Substitutions in a nanobody against nucleoside 2-deoxyribosyltransferase

An aspartate in a loop of nucleoside 2-deoxyribosyltransferase marked the site, alongside a proline, a phenylalanine and the enzyme's amino terminus. No experiment entered this work: all structures and binding effects were computational predictions.

Target: MMKFFVSGKVGVEGDVRAAMKALRAAGHEITFDWTTIDHLRPYDENAAASREAAVKESRGVKDADVLIVLSHDRGVGMYVELGIAIGSGVPVRVVTNVESRTMFFHHPLVKKVDSLEEILKEFEK

Starting nanobody: QVQLVESGGGLVQAGGSLRLSCTASGRTSNILQFAWFRQAPGKERDRVSAIKSATGGTWYHDSVKGRFTISRDNAKNTVYLQMNSLKPEDTAVYYCAALVPSSDDSGRVRWYWGQGTQVTVSS

Structure prediction before any mutation:
């Protein structure tokens, strides 16, 4: 059993929830489901809630065994979470078929995969 | 690739203490974290505690928080679980585990497991 954090962009929560459902069905745990948080934009007008969400999400990444990034989008939060994972020694799997937008996708902890199924197979058993 | 050997299990009365040890050998340089898991009869294997190699950051299951302490000795490649205020529900086989990238450069990451040590807490 593994602990995952599933990163994604606001606007594709359905894909994130589907991934979390598949991981849980395989006997894994999710450290924090950020899709349960209401949309906080504009962040400066929702500072207290944004602070609470930021603490929970950063803790969720730090506590994970693996960070999953479901995005080929330009979301800023994803790159912050990637940085938290690398700094915490948490391996990362990036589900994307697009070119790397940062040299950090080549960090030794980071591996690009074609699909969630590859992740499920890697951590099977 | 990596071998883990647990010790320190045994029989103890409720309210007592035990200290588990886990020594890693083999390819230990890339261990990302150590964890202790436990499995009671008829139940799923549960994570009890973990310690990250990069930060020393610790994690505890809520059922043991405040009673159990994970620590490590990097020079000996050894992880400890100090278990205080033991309860009968802590009775289980305790497994040491290490999360490690495979040695074949595939980038695969998996848990490597010890054989387990029995902890029995009598009421």
């Amino acid at each position: 059993m593994m602990k995952f954090f599933v990163s994604g962009k606001v606007g594709v929560e359905g894909d994130v929830r589907a991934a979390m459902k598949a991981l849980r069905a395989a006997g894994h745990e999710i450290t924090f489901d950020w899709t349960t948080i209401d949309h906080l934009r504009p962040y400066d007008e929702n500072a207290a809630a944004s602070r609470e969400a930021a603490v929970k999400e950063s803790r969720g990444v730090k506590d994970a065994d693996v960070l999953i990034v479901l995005s080929h989008d330009r979301g800023v939060g994803m790159y912050v979470e990637l940085g938290i994972a690398i700094g915490s020694g948490v391996p990362v799997r990036v589900v994307t078929n697009v070119e790397s937008r940062t040299m950090f996708f080549h960090h030794p902890l980071v591996k690009k995969v074609d699909s969630l199924e590859e992740i499920l197979k890697e951590f099977e058993k | 690739q990596v071998q883990l050997v647990e010790s320190g299990g045994g029989l103890v009365q409720a309210g007592g203490s035990l200290r588990l040890s886990c020594t890693a050998s083999g390819r230990t340089s890339n261990i990302l974290q150590f964890a202790w898991f436990r499995q009671a009869p008829g139940k799923e294997r549960d994570r009890v505690s973990a310690i990250k190699s990069a930060t020393g950051g610790t994690w505890y299951h809520d059922s043991v928080k405040g009673r159990f302490t994970i620590s490590r000795d990097n020079a000996k490649n050894t992880v400890y679980l100090q278990m205080n205020s033991l309860k009968p529900e802590d009775t289980a086989v305790y497994y040491c585990a290490a999360l490690v990238p495979s040695s074949d450069d595939s980038g695969r990451v998996r848990w490597y497991w010890g054989q387990g040590t029995q902890v029995t807490v009598s009421s």

Residues were numbered sequentially along each chain, without an antibody scheme. Initially, the binder's Gln33, Arg47 and Leu99 converged on target Asp65, while binder Leu32 and Val109 both touched target Pro91. Each design was built on the best so far, called the baseline.

Design 1. Substitution of isoleucine in place of Val109, in CDR3, enhanced predicted affinity. Like valine, it packed against target Pro91 and Phe123 and made a backbone hydrogen bond to Glu122, so the extra carbon may have filled this nonpolar patch better. Binder Thr55 also reached target Ser88, and binder Thr58 formed a backbone hydrogen bond to target Arg59. This became the baseline.

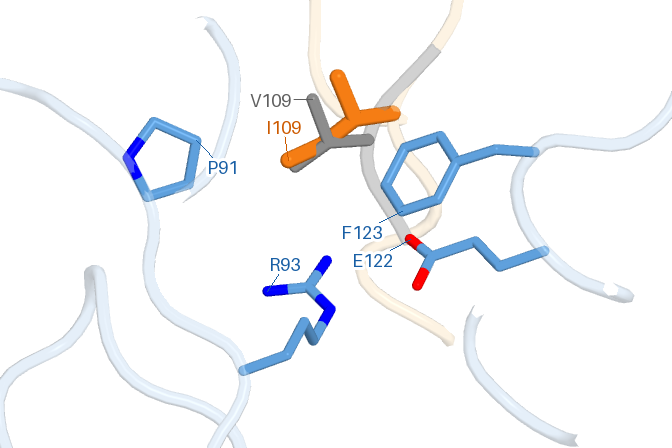
Isoleucine (orange) in place of Val109 (gray), with target Pro91, Arg93, Glu122 and Phe123 in blue. These views use one predicted model apiece and draw its polar contacts as dashes; the discussion ignores those that don't recur across predictions.

Design 2. Once asparagine stood in place of Arg108 in CDR3, the modelled interaction was severely undermined. Asparagine still touched target Glu122 and added a hydrogen bond to Lys111, but binder Leu99 left target Asp65 and the Thr58 bond disappeared. Losing a positive charge near a glutamate may have mattered, though the local contacts did not explain so large a drop.

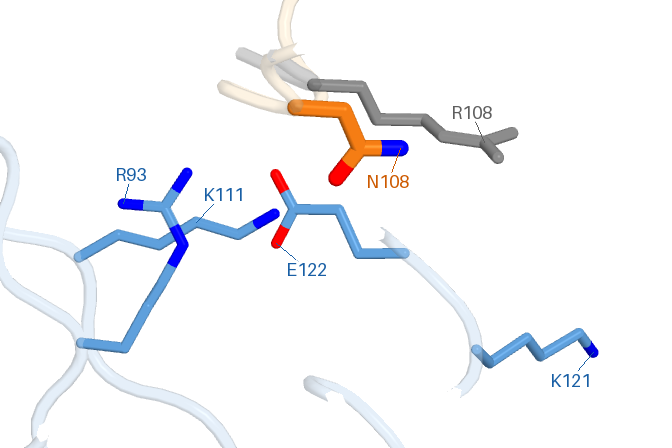
Asparagine in place of Arg108, with target Arg93, Lys111, Lys121 and Glu122.

Design 3. The variant with isoleucine in place of Leu32 (CDR1) and asparagine in place of Ser106 (CDR3) was expected to bind less tightly than the baseline. Position 32 still packed on target Pro91, and the backbone at 106 still bonded to target Lys111. Only the Thr58 bond was lost, leaving the cause unclear.

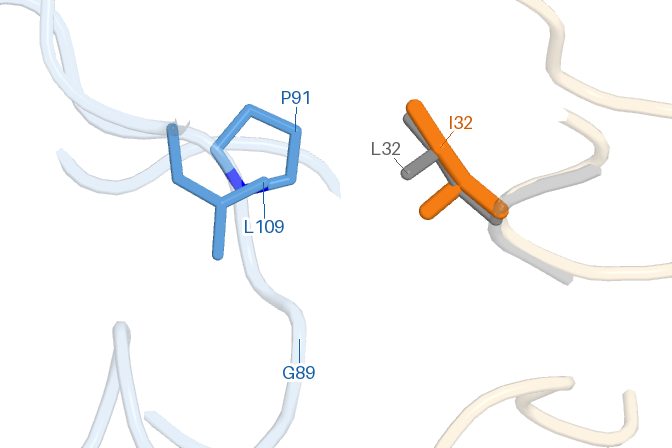
Isoleucine in place of Leu32, with target Gly89, Pro91 and Leu109.

Design 4. Next came arginine in place of Gln33 (CDR1) and leucine in place of Ile109. The pair greatly hurt predicted binding. Arginine replaced glutamine's hydrogen bond to target Asp65 with a salt bridge and bonded to the Ala64 and Gly89 backbones, while leucine kept isoleucine's contacts. However, binder Lys52 shifted from target Ala64 to Lys62 and Ser88, binder Trp59 left target Lys3, and the Thr58 bond broke. The long arginine may have displaced CDR2, although neither substitution was tested alone.

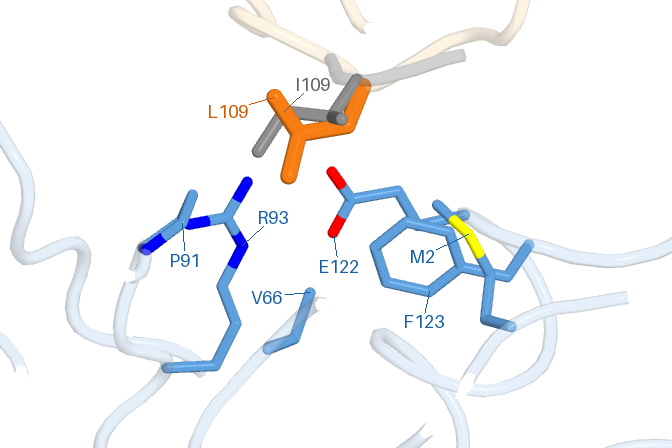
Leucine in place of Ile109, with target Met2, Val66, Pro91, Arg93, Glu122 and Phe123.

Design 5. When introduced into CDR2, aspartate in place of Thr58 had essentially no effect on computed binding. The backbone hydrogen bond to target Arg59 vanished, and aspartate found no lasting partner. That bond therefore seemed dispensable, and a poor explanation for the earlier declines. The baseline kept threonine.

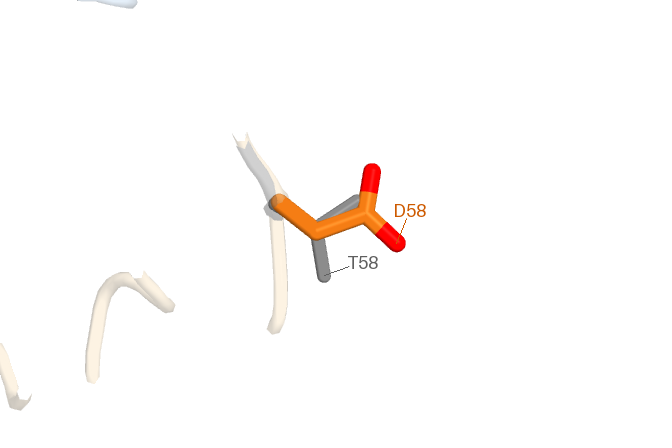
Aspartate in place of Thr58, with no target residue near enough to draw.

Design 6. Substitution of glycine in place of Leu99, in CDR3, sharply reduced predicted affinity. Leucine had rested against target Met2 and Asp65, and without it the binder could not be placed reliably. Glycine presumably removed needed packing and may also have loosened the base of the loop.

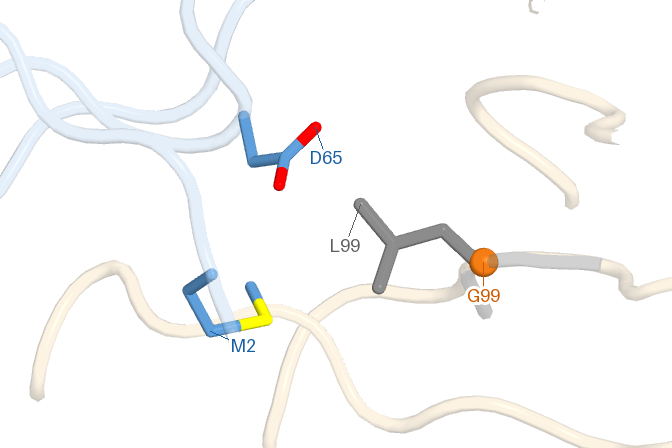
Glycine in place of Leu99, overlaid on the earlier design's pose, with target Met2 and Asp65.

Design 7. With glutamine in place of Trp59 in CDR2, the modelled interaction was weakened. Tryptophan had spanned target Lys3 and Asp63, whereas glutamine reached only Asp63, adding a hydrogen bond to its backbone. The Leu99 contact with target Asp65 and the Thr58 bond also went. One polar bond apparently could not replace a broad aromatic face.

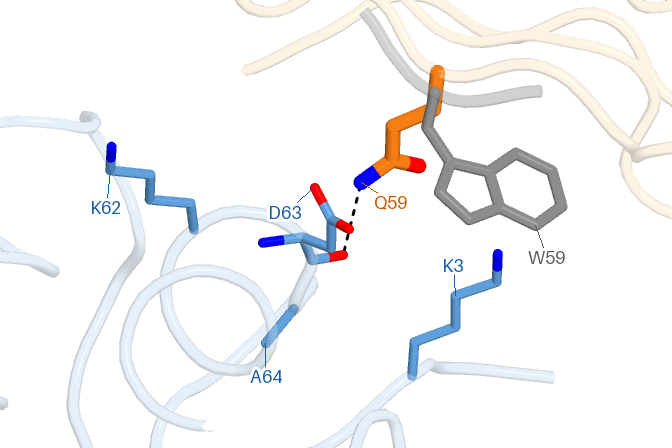
Glutamine in place of Trp59, with target Lys3, Lys62, Asp63 and Ala64.

Design 8. The variant with phenylalanine in place of Gln33 and lysine in place of Arg108 was expected to bind far less tightly. The ring packed against target Asp65 and Val90 but could not supply glutamine's hydrogen bond, while lysine kept the Glu122 contact. Binder Lys52 again moved from target Ala64 to Lys62, and the Thr58 bond was lost. Crowding at position 33 was plausible, but the loss of Arg108 could also have been responsible.

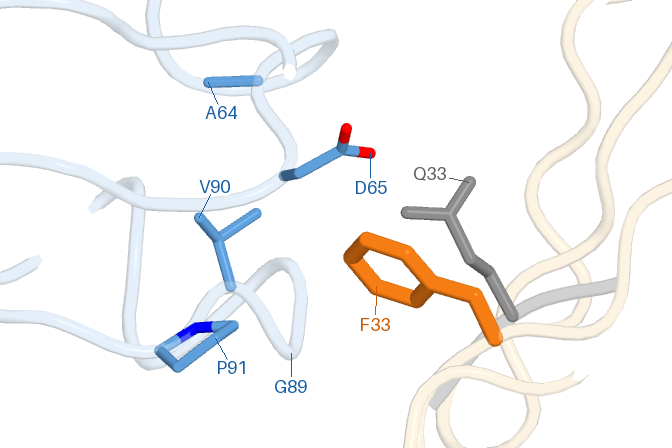
Phenylalanine in place of Gln33, with target Ala64, Asp65, Gly89, Val90 and Pro91.

Design 9. This design put leucine in place of Ala54 (CDR2) and isoleucine in place of Pro101 (CDR3). Together they helped predicted binding. Alanine had only grazed target Ser88 and Gly89, and proline had lacked a stable partner. Leucine now packed on Ser88, and isoleucine on target Leu109. The added nonpolar surface apparently outweighed the loss of binder Leu99's contact with target Met2 and of the contacts from binder Arg108 and Ile109 to target Glu122. Both substitutions entered the baseline.

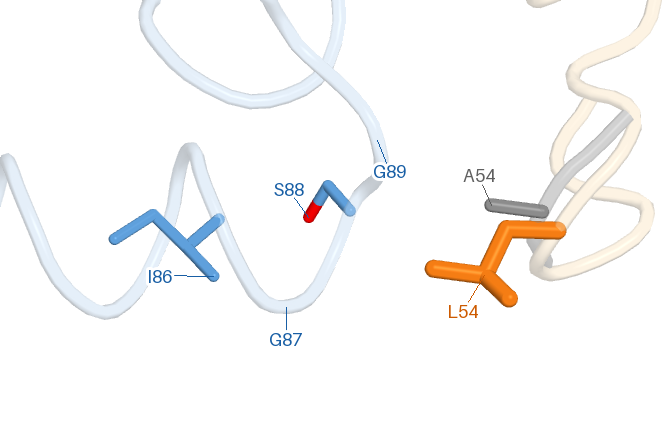
Leucine in place of Ala54, with target Ile86, Gly87, Ser88 and Gly89.

Design 10. Introduced alone, phenylalanine in place of Leu54 impaired computed binding. Its contact moved from target Ser88 to Gly87. The rigid ring probably fitted this helix end less well than leucine, so more bulk was no advantage.

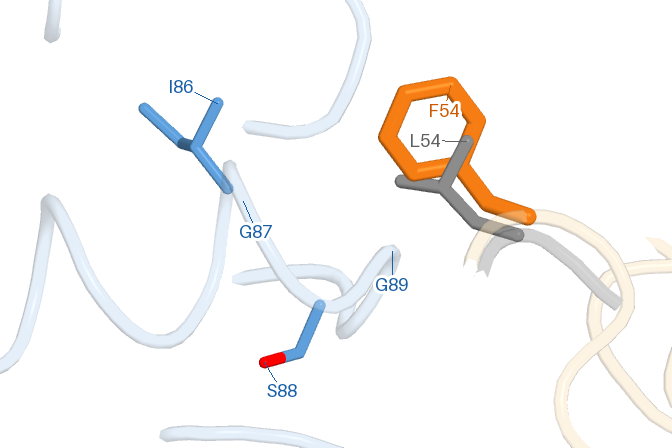
Phenylalanine in place of Leu54, with target Ile86, Gly87, Ser88 and Gly89.

Design 11. The combination of threonine in place of Gln33 and valine in place of Ile109 was about neutral for predicted affinity. Threonine gave up the hydrogen bond to target Asp65. Valine kept the packing on target Pro91 and Phe123 and regained the backbone bond to Glu122. Either both substitutions were tolerated or their effects cancelled, and the baseline stood.

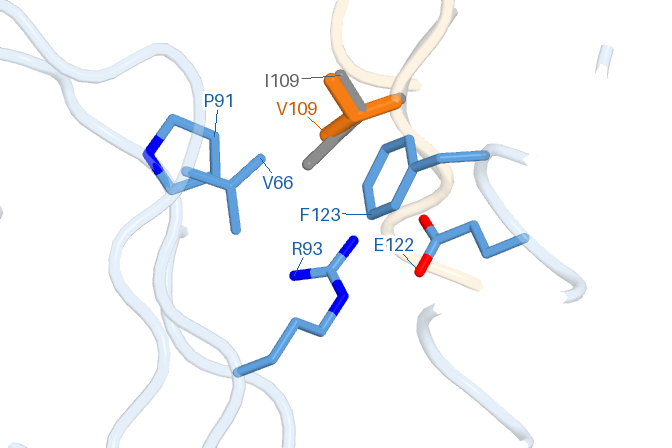
Valine in place of Ile109, with target Val66, Pro91, Arg93, Glu122 and Phe123.

Design 12. Once valine stood in place of Ile101 and threonine in place of Ser106, the modelled interaction was weakened. Valine no longer held target Leu109, whereas threonine kept the backbone bond to target Lys111, and binder Ile109 regained its bond to target Glu122. The shorter reach at 101 was the likelier cause, although both designs that altered Ser106 fared worse.

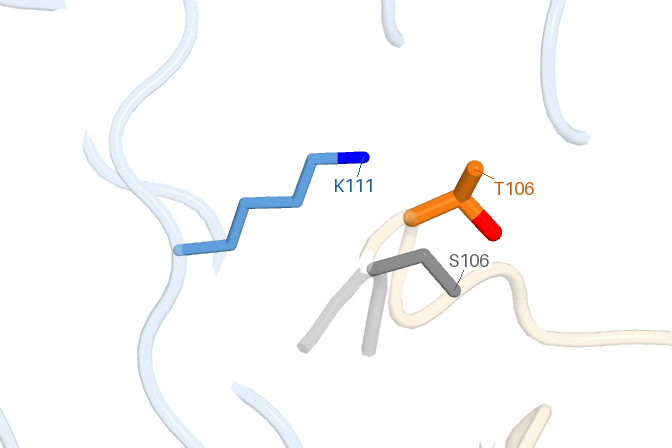
Threonine in place of Ser106, with target Lys111.

Design 13. The variant with histidine in place of Leu32 and valine in place of Ile109 was expected to bind much less tightly. Histidine lost the packing on target Pro91 and merely brushed Gly89 and Leu109. Valine behaved as in design 11, and new contacts from binder Leu99 to target Met2 and binder Ile101 to target Pro91 did not compensate. Since valine had been tolerated in that earlier pairing, suspicion fell on the polar histidine.

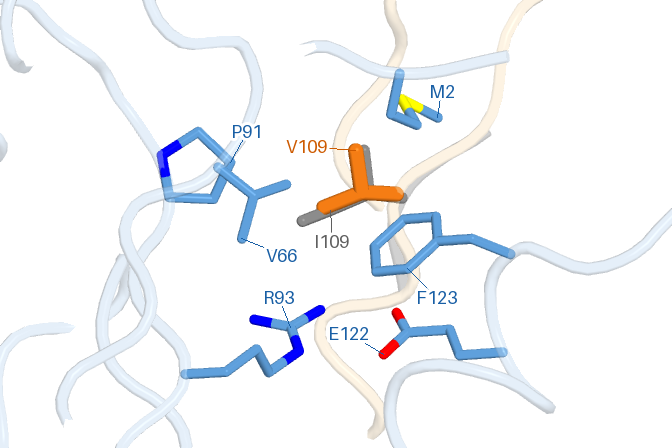
Valine in place of Ile109, with target Met2, Val66, Pro91, Arg93, Glu122 and Phe123.

Design 14. Next came valine in place of Leu99. It badly hurt predicted binding. Leucine had packed against target Asp65, and valine, like glycine, yielded no dependable arrangement of the complex. Being nonpolar was evidently insufficient, and leucine's length or shape seemed necessary.

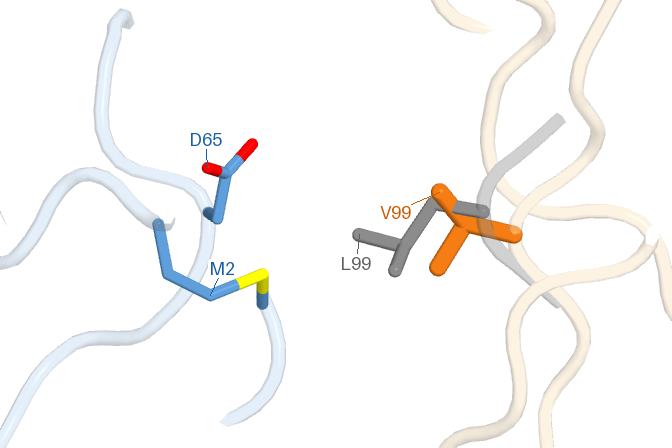
Valine in place of Leu99, with target Met2 and Asp65.

Design 15. When introduced together, threonine in place of Gln33 and arginine in place of Gly107 (CDR3) improved computed binding. Threonine again relinquished target Asp65. Arginine retained glycine's backbone bond to target Arg93, while also packing on Pro108 and hydrogen bonding to the Val110 backbone. These additions suggested arginine as the source of the gain, though it was never tested alone. Both substitutions joined the baseline.

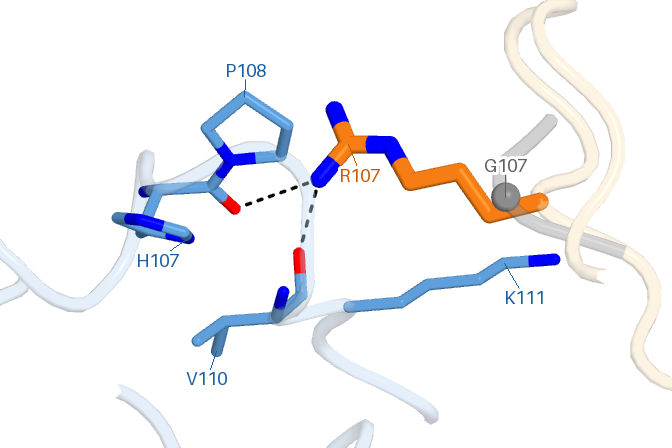
Arginine in place of Gly107, with target His107, Pro108, Val110 and Lys111.

Design 16. The substitutions of glutamate in place of Leu54 and lysine in place of Trp59 reduced predicted affinity. Leucine had by now settled on target Gly89, and glutamate touched both Gly89 and Ser88. Lysine formed a salt bridge with target Asp63 but lost Lys3. Binder Leu99 regained target Met2, and binder Ile109 added target Val66 and Arg93. An unpaired charge at 54, the missing ring at 59, or both could have outweighed these gains.

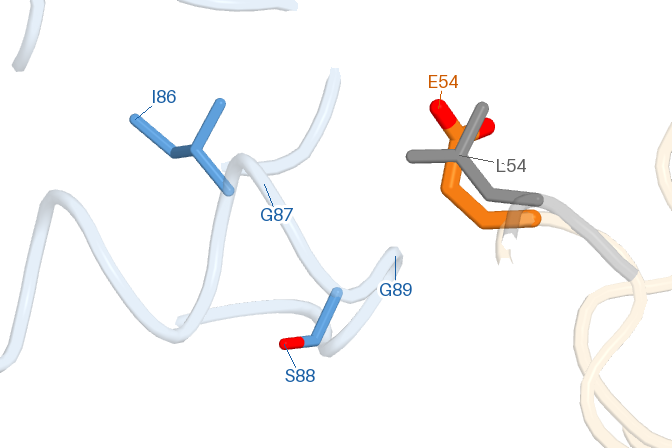
Glutamate in place of Leu54, with target Ile86, Gly87, Ser88 and Gly89.

Design 17. With proline in place of Asp105 in CDR3, the modelled interaction remained about as strong as before. Neither residue engaged the target consistently. Binder Ile109 picked up target Arg93, while binder Arg107 lost its bond to target Val110, suggesting only a small adjustment of the loop. The substitution was not retained.

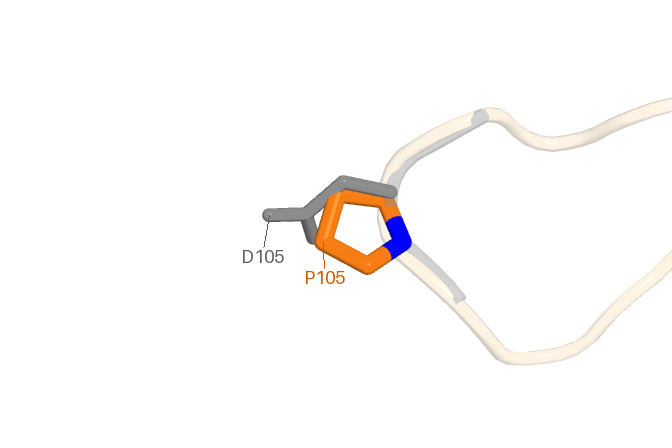
Proline in place of Asp105, with no target residue near enough to draw.

Design 15 was the best overall, carrying Thr33, Leu54, Ile101, Arg107 and Ile109. It was predicted to bind far better than the starting nanobody, with a confidently modelled interface.

Final nanobody: QVQLVESGGGLVQAGGSLRLSCTASGRTSNILTFAWFRQAPGKERDRVSAIKSLTGGTWYHDSVKGRFTISRDNAKNTVYLQMNSLKPEDTAVYYCAALVISSDDSRRIRWYWGQGTQVTVSS

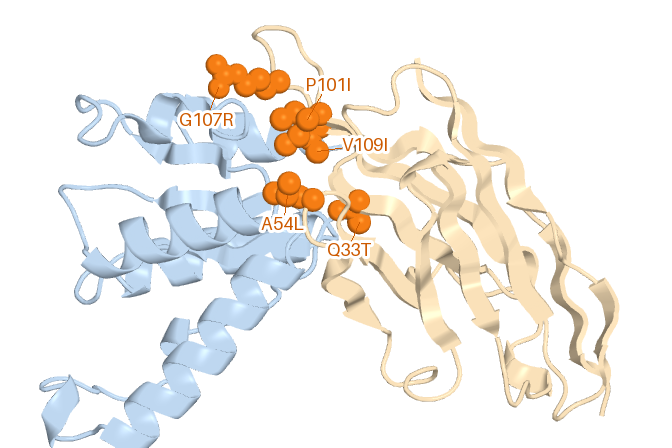
The final complex, with the target pale blue, the binder pale orange and the side chains changed from the start as orange spheres.

For this target, the predictions favored well-fitted aliphatic side chains: binder Leu99 against target Asp65, Leu32 against Pro91, Ile109 against Pro91 and Phe123, Ile101 against Leu109, and Leu54 beside Ser88 and Gly89. They also favored tryptophan at binder position 59, spanning target Lys3 and Asp63, and the pairing of a small Thr33 with a long Arg107 reaching target Pro108 and Val110. Binder Arg47 bridged to target Asp65 and binder Lys52 bonded to the target's Ala64 backbone, but neither was varied. Binder positions 58 and 105 tolerated the replacements tried.

The predictions argued most clearly against shortening binder Leu99, replacing Arg108 or Trp59, and putting phenylalanine at 54. Evidence from paired substitutions also discouraged histidine at 32, bulky residues at 33, glutamate at 54, valine at 101 and changes to Ser106. New salt bridges or hydrogen bonds did not by themselves improve predicted binding, and the favored designs added packing while keeping the main nonpolar contacts.